Antibody recognition of a helical surface on a DUF3310 domain protein

A tryptophan, the only one in the target sequence of the DUF3310 domain protein, lay on a helix near the end of the chain, among aromatic and basic neighbors. A series of antibody Fv mutants was compared against this target. Every structure and binding effect described here was computed, and none was measured.

Target sequence: MEVANTNNRKQIGGSHYEKMTIEPIDFITSNNMGFCEGNIIKYICRYKDKNGGEDLKKAKWYIDFLIKAYE

Starting Fv: VH: EVQLVQSGAEVKKPGSSVKVSCKASGGSFRNYASSWVRQAPGQGLEWMGAIIPRLGTTNYAQKFQGRVTITADESTSTAYMELSSLRSEDTAVYYCARFDFLMDGLDYWGQGTLVTVSS VL: NFMLTQPHSVSESPGKTVTISCTRSSGNISDNDVQWYQQRPGSAPTTVIYEYDKRPSGVPDRFSGSIDSSSNSASLTISGLKTEDEADYYCQSLDFDRYELVFGGGTKLTVL

The two are predicted to dock like this:
């Protein structure tokens, strides 16, 4: 696995969020994660910089959906 | 590269059914939702429903509930949309498209399948 | 659930800037990410903006997106208009109450 040059990952164009050392899309795609699991990770990784509690509710929606599939 | 290839155009009579296929290649099939969107001539995009192949879970727009059935075959990476009790107003181009959780939207679209319903 | 409303058409000259609005009927525009699709005649749609203001790889930076909480709307802005930008544009959000994709009615952009 090759780590991108992180000193070029400064936030550009605003203060919407801080860039992560490993971007969620890279983690999700590298592990071939499922639709629901990927969405959970997306919302968990962004809520502080985006929609706060609303993003947490979206993550919870996908968790509840998965729980129901295993009932 | 992800590609979605749909079955060919169809001409149908009112009251019949149509089943459109959508074969995916170049990416994960089971881990993304397959959506279906239609577009009547000169009209906008209308979401019909989706399937999550890994879970087998389907969700249909209320307008199509009871008439649409979406299925998936993981072994062939193919999704299917069947619309029954066809009417002339079902004449449209039917698209399959892949839902991307990163975008909360549709990142790859099939070429479209024209379904014409006429008597 | 909610609806997304777009103007039927907009037009502007090459080299100018156009803005296409997408107004949400209920709830807050910020509650659900907004995507924008471009559809040229005879073709399938393609994504030009996702998550309000992000561009997929290959989309020119003259395409930008924004939201305005006071008008409860999202906007697609295309600067430096080119004749190739003439297309229909759709906004879209995911409605988590019904788990349905909601599309706006579409906007025909004419480049004069």
């Amino acid at each position: 696995m090759e780590v991108a040059n992180t000193n070029n990952r400064k936030q550009i164009g605003g203060s919407h969020y801080e860039k992560m050392t490993i971007e969620p899309i890279d983690f999700i795609t590298s592990n071939n994660m499922g639709f629901c699991e990927g969405n959970i990770i997306k919302y968990i990784c962004r809520y502080k910089d985006k929609n706060g509690g609303e993003d947490l509710k979206k993550a919870k929606w996908y968790i509840d959906f998965l729980i129901k599939a295993y009932e | 590269e992800v590609q979605l290839v749909q079955s060919g155009a169809e001409v149908k009579k009112p009251g019949s059914s149509v089943k459109v296929s959508c074969k995916a290649s170049g990416g994960s099939f089971r881990n993304y939702a397959s959506s279906w969107v239609r577009q009547a001539p000169g009209q906008g995009l209308e979401w019909m429903g989706a399937i999550i192949p890994r879970l087998g879970t389907t969700n249909y727009a209320q307008k199509f509930q009871g008439r649409v059935t979406i299925t998936a075959d993981e072994s062939t990476s193919t999704a299917y949309m069947e619309l029954s009790s066809l009417r002339s107003e079902d004449t449209a181009v039917y698209y399959c498209a892949r839902f991307d959780f990163l975008m909360d939207g549709l990142d790859y679209w099939g070429q479209g399948t024209l379904v014409t319903v006429s008597s | 659930n909610f609806m997304l409303t777009q103007p039927h058409s907009v037009s502007e000259s090459p080299g100018k800037t156009v803005t296409i609005s997408c107004t949400r009927s209920s709830g807050n525009i910020s509650d659900n990410d907004v995507q924008w699709y471009q559809q040229r005649p005879g073709s399938a749609p393609t994504t030009v903006i996702y998550e309000y203001d992000k561009r997929p790889s290959g989309v020119p930076d003259r395409f930008s997106g924004s939201i305005d909480s006071s008008s409860n709307s999202a906007s697609l802005t295309i600067s430096g208009l080119k004749t190739e930008d003439e297309a229909d544009y759709y906004c879209q959000s995911l409605d988590f109450d019904r788990y349905e994709l909601v599309f706006g009615g579409g906007t025909k952009l004419t480049v004069l």

Antibody residues are marked VH or VL and numbered sequentially along each chain, and unmarked residues belong to the target. The starting Fv, which served as the first working design, could not be placed reliably on the target.

The first mutant, VL K54->Y + VL F96->M, altered CDR-L2 and CDR-L3 and left predicted affinity about the same. Its placement was as uncertain as before, so neither mutation could be interpreted through contacts. Neither was kept.

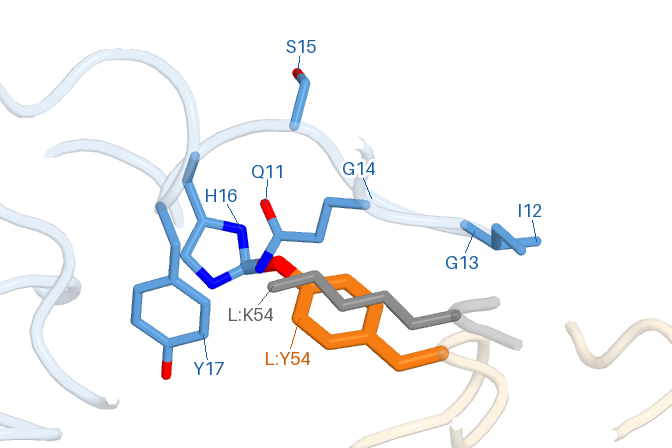
VL K54->Y is shown with the old side chain in gray, the new one in orange and target residues Q11 to Y17 in blue. The close-ups each come from a single predicted structure, whose polar contacts are dashed; a bond that most other predictions lack is treated as absent in the text.

VL Y52->D, in CDR-L2, was neutral in silico. Exchanging an aromatic ring for a short acid still gave no defined binding mode, and the starting Fv remained the working design.

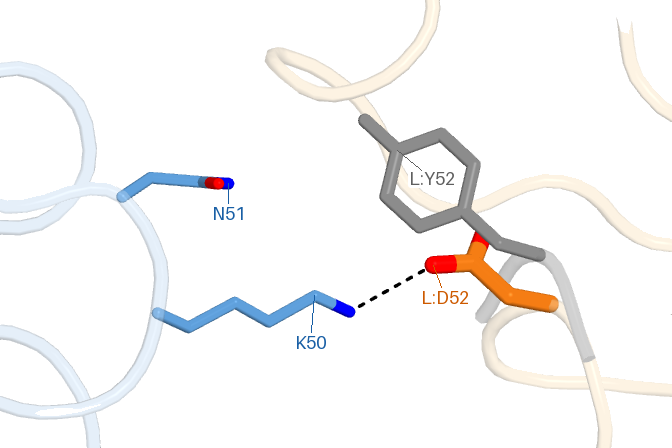
VL Y52->D is shown with target K50 and N51.

VL K54->M + VL Y99->W was predicted to stabilize the complex greatly. The Fv now took up a definite position. In CDR-L3, VL W99 lay against F35, W61 and Y62 and formed a hydrogen bond to Y62, while VL M54 rested on G14 in a target loop. An indole offers a broad ring face and a hydrogen bond donor, which plausibly suited this aromatic cluster, although the mutant did not separate the effects of the two mutations. Both entered the working design.

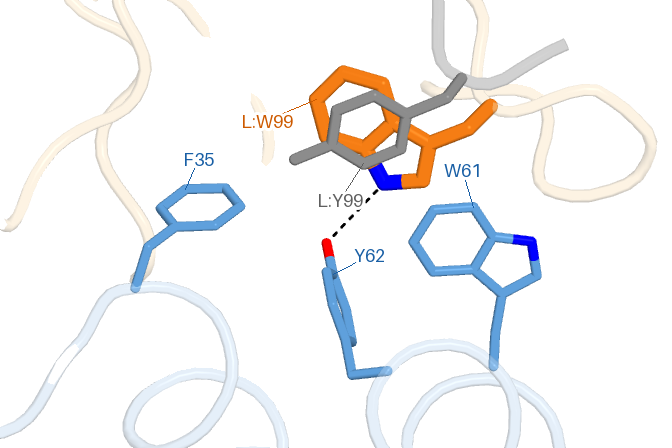
VL Y99->W is shown with target F35, W61 and Y62.

For VH F101->W + VL D33->A, the predicted effect was negative. In CDR-H3, VH F101 had contacted I28, G38 and N39. The tryptophan also reached I25, F35 and K42, with a backbone hydrogen bond to K42. In CDR-L1, however, the alanine gave up the salt bridges from VL D33 to R46 and K50. Lost charge pairing may have outweighed the wider packing, or the larger ring may itself have fitted poorly. The pair was dropped.

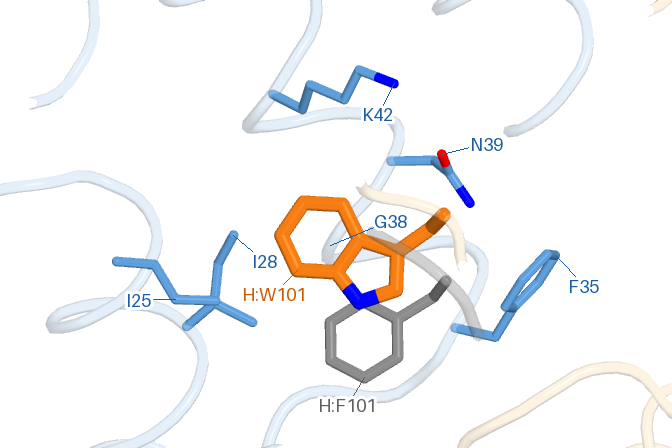
VH F101->W is shown with target I25, I28, F35, G38, N39 and K42.

VH N31->F + VL D53->I made little difference to predicted affinity and was not retained. The CDR-H1 mutation traded a hydrogen bond to N32 for packing against T29, N32 and M33. In CDR-L2, VL D53 had lacked a steady partner, and the isoleucine only grazed Q11. The backbone hydrogen bond between VH L102 and K42 also disappeared, so gains and losses may have cancelled.

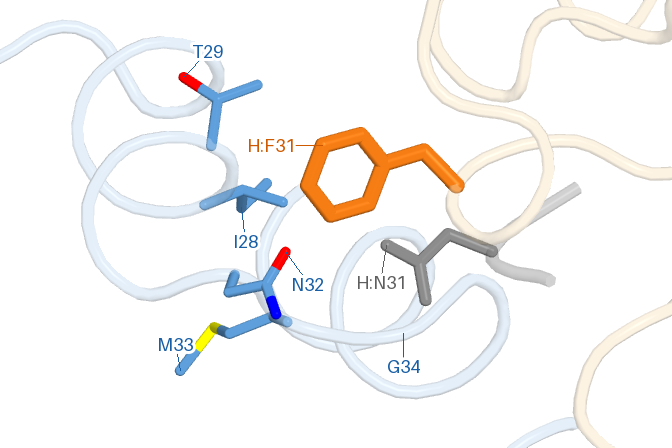
VH N31->F is shown with target T29, N32 and M33.

VH L102->I + VL D33->E performed on a par with the working design in silico and was set aside. The isoleucine in CDR-H3 stopped packing against K42 but preserved the backbone hydrogen bond to it and the contact with I25. The glutamate maintained both salt bridges, suggesting that the flexible side chains of R46 and K50 could accommodate an acid of either length.

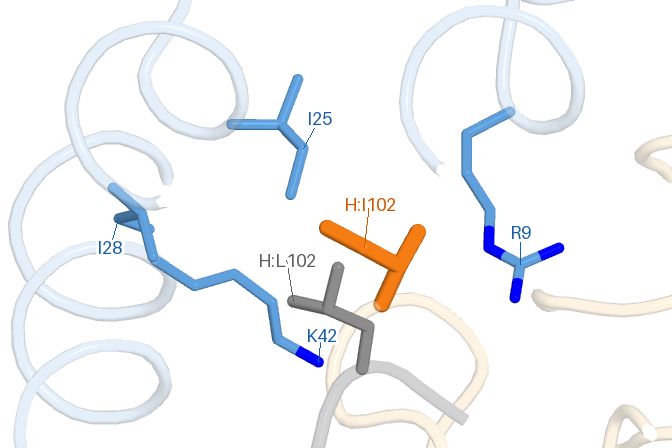
VH L102->I is shown with target I25, I28 and K42.

VL F96->L was expected to reduce affinity sharply and was rejected. The phenylalanine had nestled among Y43, K58, W61 and Y62, with a backbone hydrogen bond to W61. With leucine, the Fv no longer had a dependable orientation. Hydrophobicity alone was apparently no substitute for a flat ring among these aromatic residues.

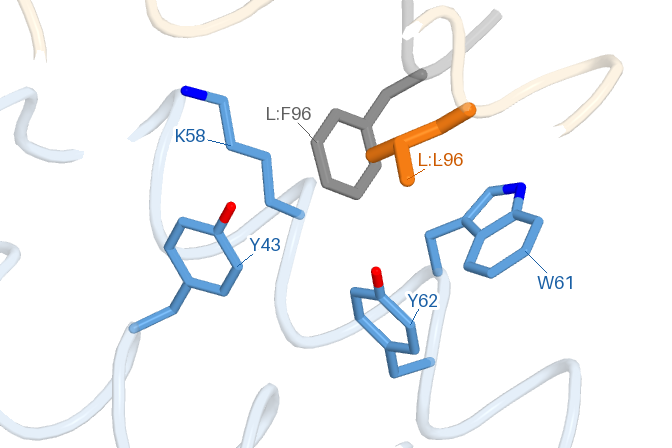
VL F96->L is shown with target Y43, K58, W61 and Y62.

VL F96->W was predicted to destabilize the complex severely. The binding mode again became uncertain, even though the side chain remained aromatic. Taken together, the two single mutants suggested that the space beside Y43 and W61 selected for the size and shape of phenylalanine, which stayed in the working design.

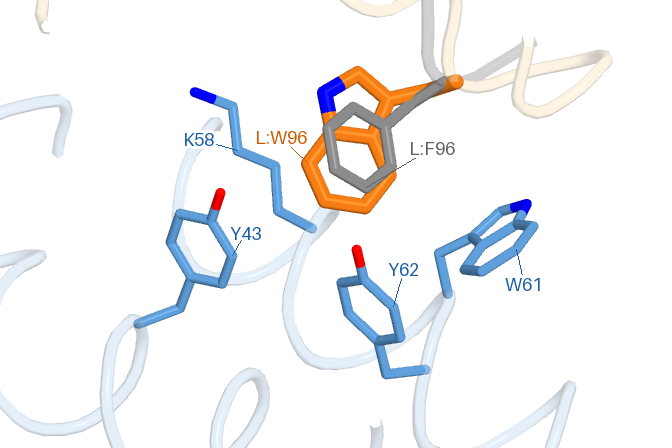
VL F96->W is shown with target Y43, K58, W61 and Y62.

VH F101->E + VL E51->R underperformed in silico. The new glutamate touched N39 and made a backbone hydrogen bond to K42, but lost the ring's packing against I28 and G38. In CDR-L2, VL E51 had paired with R46 and K50, whereas arginine put a positive charge beside R46. Other contacts rearranged, with VH R54 gaining a salt bridge to E37 and VH L102 losing its hydrogen bond to K42. Either poorer packing or charge repulsion could have caused the decline, and both mutations were discarded.

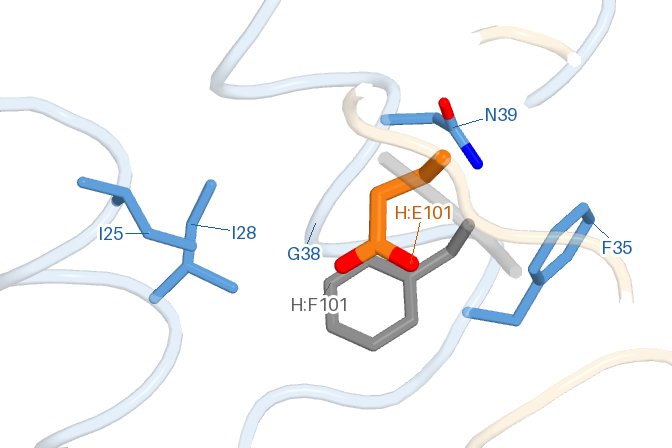
VH F101->E is shown with target I28, G38 and N39.

VH L102->R + VH M103->Q was expected to enhance affinity, and this mutant became the working design. The arginine stayed against I25 but lost the leucine's packing and backbone hydrogen bond with K42. The glutamine, like the methionine before it, only brushed K42. These contacts did not explain the gain, though polar side chains may have been better suited to this stretch of CDR-H3 if it was partly exposed.

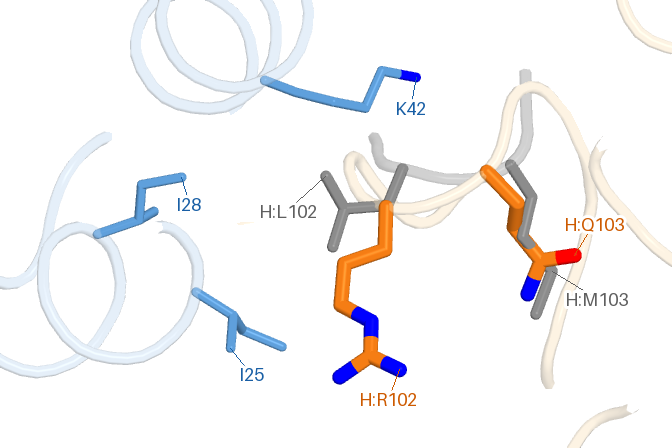
VH L102->R + VH M103->Q is shown with target I25, I28 and K42.

The predicted effect of VL D53->N was negative, so the aspartate stayed. It had made glancing contact with G14, and the asparagine was equally marginal at I12, which offered no clear cause. Weaker attraction to the target's basic residues was possible, but the earlier mutant containing VL D53->I had removed the same charge without a net penalty.

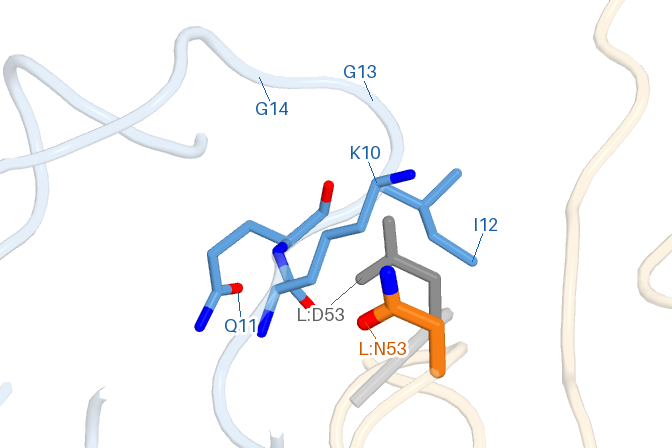
VL D53->N is shown with target residues K10 to G14.

VH A33->Y + VL D53->H was predicted to destabilize the complex and was not adopted. In CDR-H1, tyrosine met F35 as alanine had, while the histidine lost the aspartate's faint contact with G14. The Fv shifted, bringing VH L55 onto A69 and VH F101 onto F35, and K50 switched its salt bridge from VL E51 to VL D33. The bulky tyrosine may have forced this movement, but its effect could not be separated from that of the histidine.

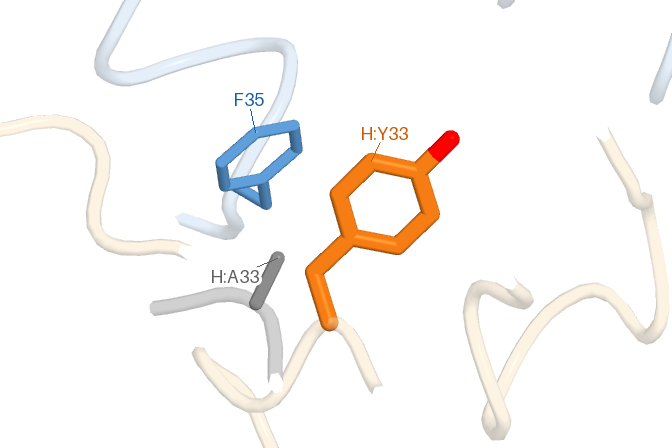
VH A33->Y is shown with target F35.

VL E51->S was expected to reduce affinity. The glutamate had formed salt bridges with R46 and K50, whereas the short, neutral serine scarcely reached K50. VL D33 picked up a bridge to K50 and VH F101 gained contact with K42, apparently without making up the loss. This single mutation argued for an acid at VL position 51, and the glutamate was kept.

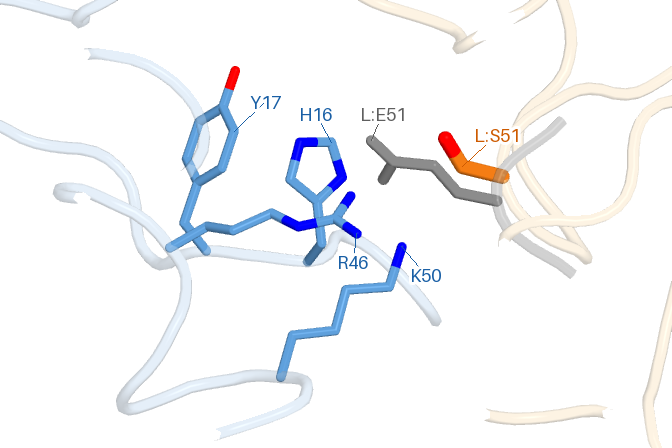
VL E51->S is shown with target H16, Y17, R46 and K50.

VL M54->N left predicted affinity essentially unchanged, and the working design kept its methionine. That side chain had only grazed G13, and the asparagine found no lasting partner. This tolerance hinted that the earlier large gain owed more to VL W99 than to the methionine itself, although removing the charge of VL K54 could also have helped.

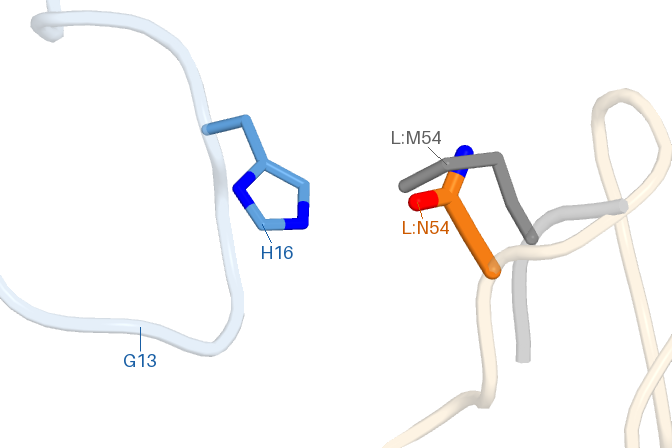
VL M54->N is shown with target G13 and H16.

VL Y52->D, now made in the current working design, outperformed it in silico and was carried forward. The tyrosine had only skimmed N51, but the aspartate formed a salt bridge with K50. That lysine also paired with VL D33 and released VL E51, which remained with R46. Farther away, VH N31 gained contact with G34 and VH L55 with A69. The same mutation had been neutral in the starting Fv, suggesting that the added charge helped only once the rest of the interface held it near a partner.

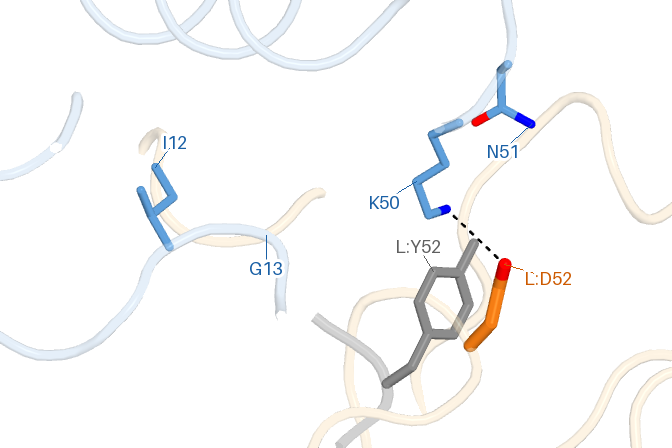
VL Y52->D is shown with target I12, G13, K50 and N51.

The best design of the series carried VH L102->R + VH M103->Q + VL Y52->D + VL K54->M + VL Y99->W. It far outperformed the starting Fv in silico, and its interface was predicted with moderate confidence.

Final Fv: VH: EVQLVQSGAEVKKPGSSVKVSCKASGGSFRNYASSWVRQAPGQGLEWMGAIIPRLGTTNYAQKFQGRVTITADESTSTAYMELSSLRSEDTAVYYCARFDFRQDGLDYWGQGTLVTVSS VL: NFMLTQPHSVSESPGKTVTISCTRSSGNISDNDVQWYQQRPGSAPTTVIYEDDMRPSGVPDRFSGSIDSSSNSASLTISGLKTEDEADYYCQSLDFDRWELVFGGGTKLTVL

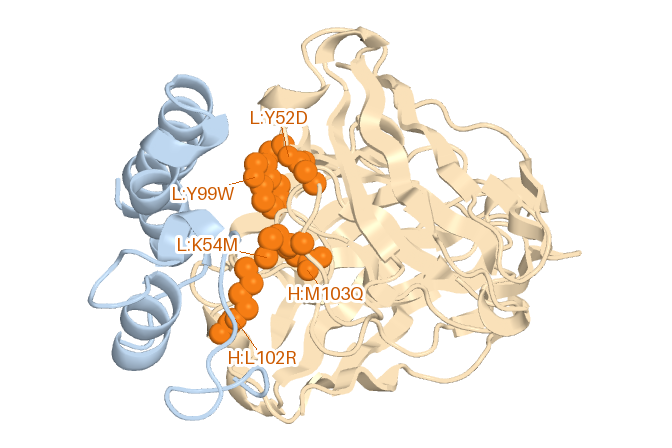
The final complex is shown with the target in pale blue, the Fv in pale orange and the side chains that differ from the start as orange spheres.

The predictions favored a binder that met this target with closely fitted rings and a cluster of acids. CDR-L3 did best with phenylalanine at VL 96, among Y43, K58, W61 and Y62, and tryptophan at VL 99, against F35, W61 and Y62. VH F101 supplied another ring beside I28, G38 and N39, although no single mutant established its importance. Acids at VL 33, 51 and 52 complemented R46 and K50, with either aspartate or glutamate appearing to serve at VL 33. Aspartate at VL 53 and the polar pair VH R102 and VH Q103 were also preferred, for reasons the contacts left open, while VL 54 accepted methionine or asparagine. The predictions weighed most heavily against leucine or tryptophan at VL 96. They also disfavored removing or reversing the negative charges facing R46 and K50 and, less conclusively, adding bulk at VH 33 beside F35.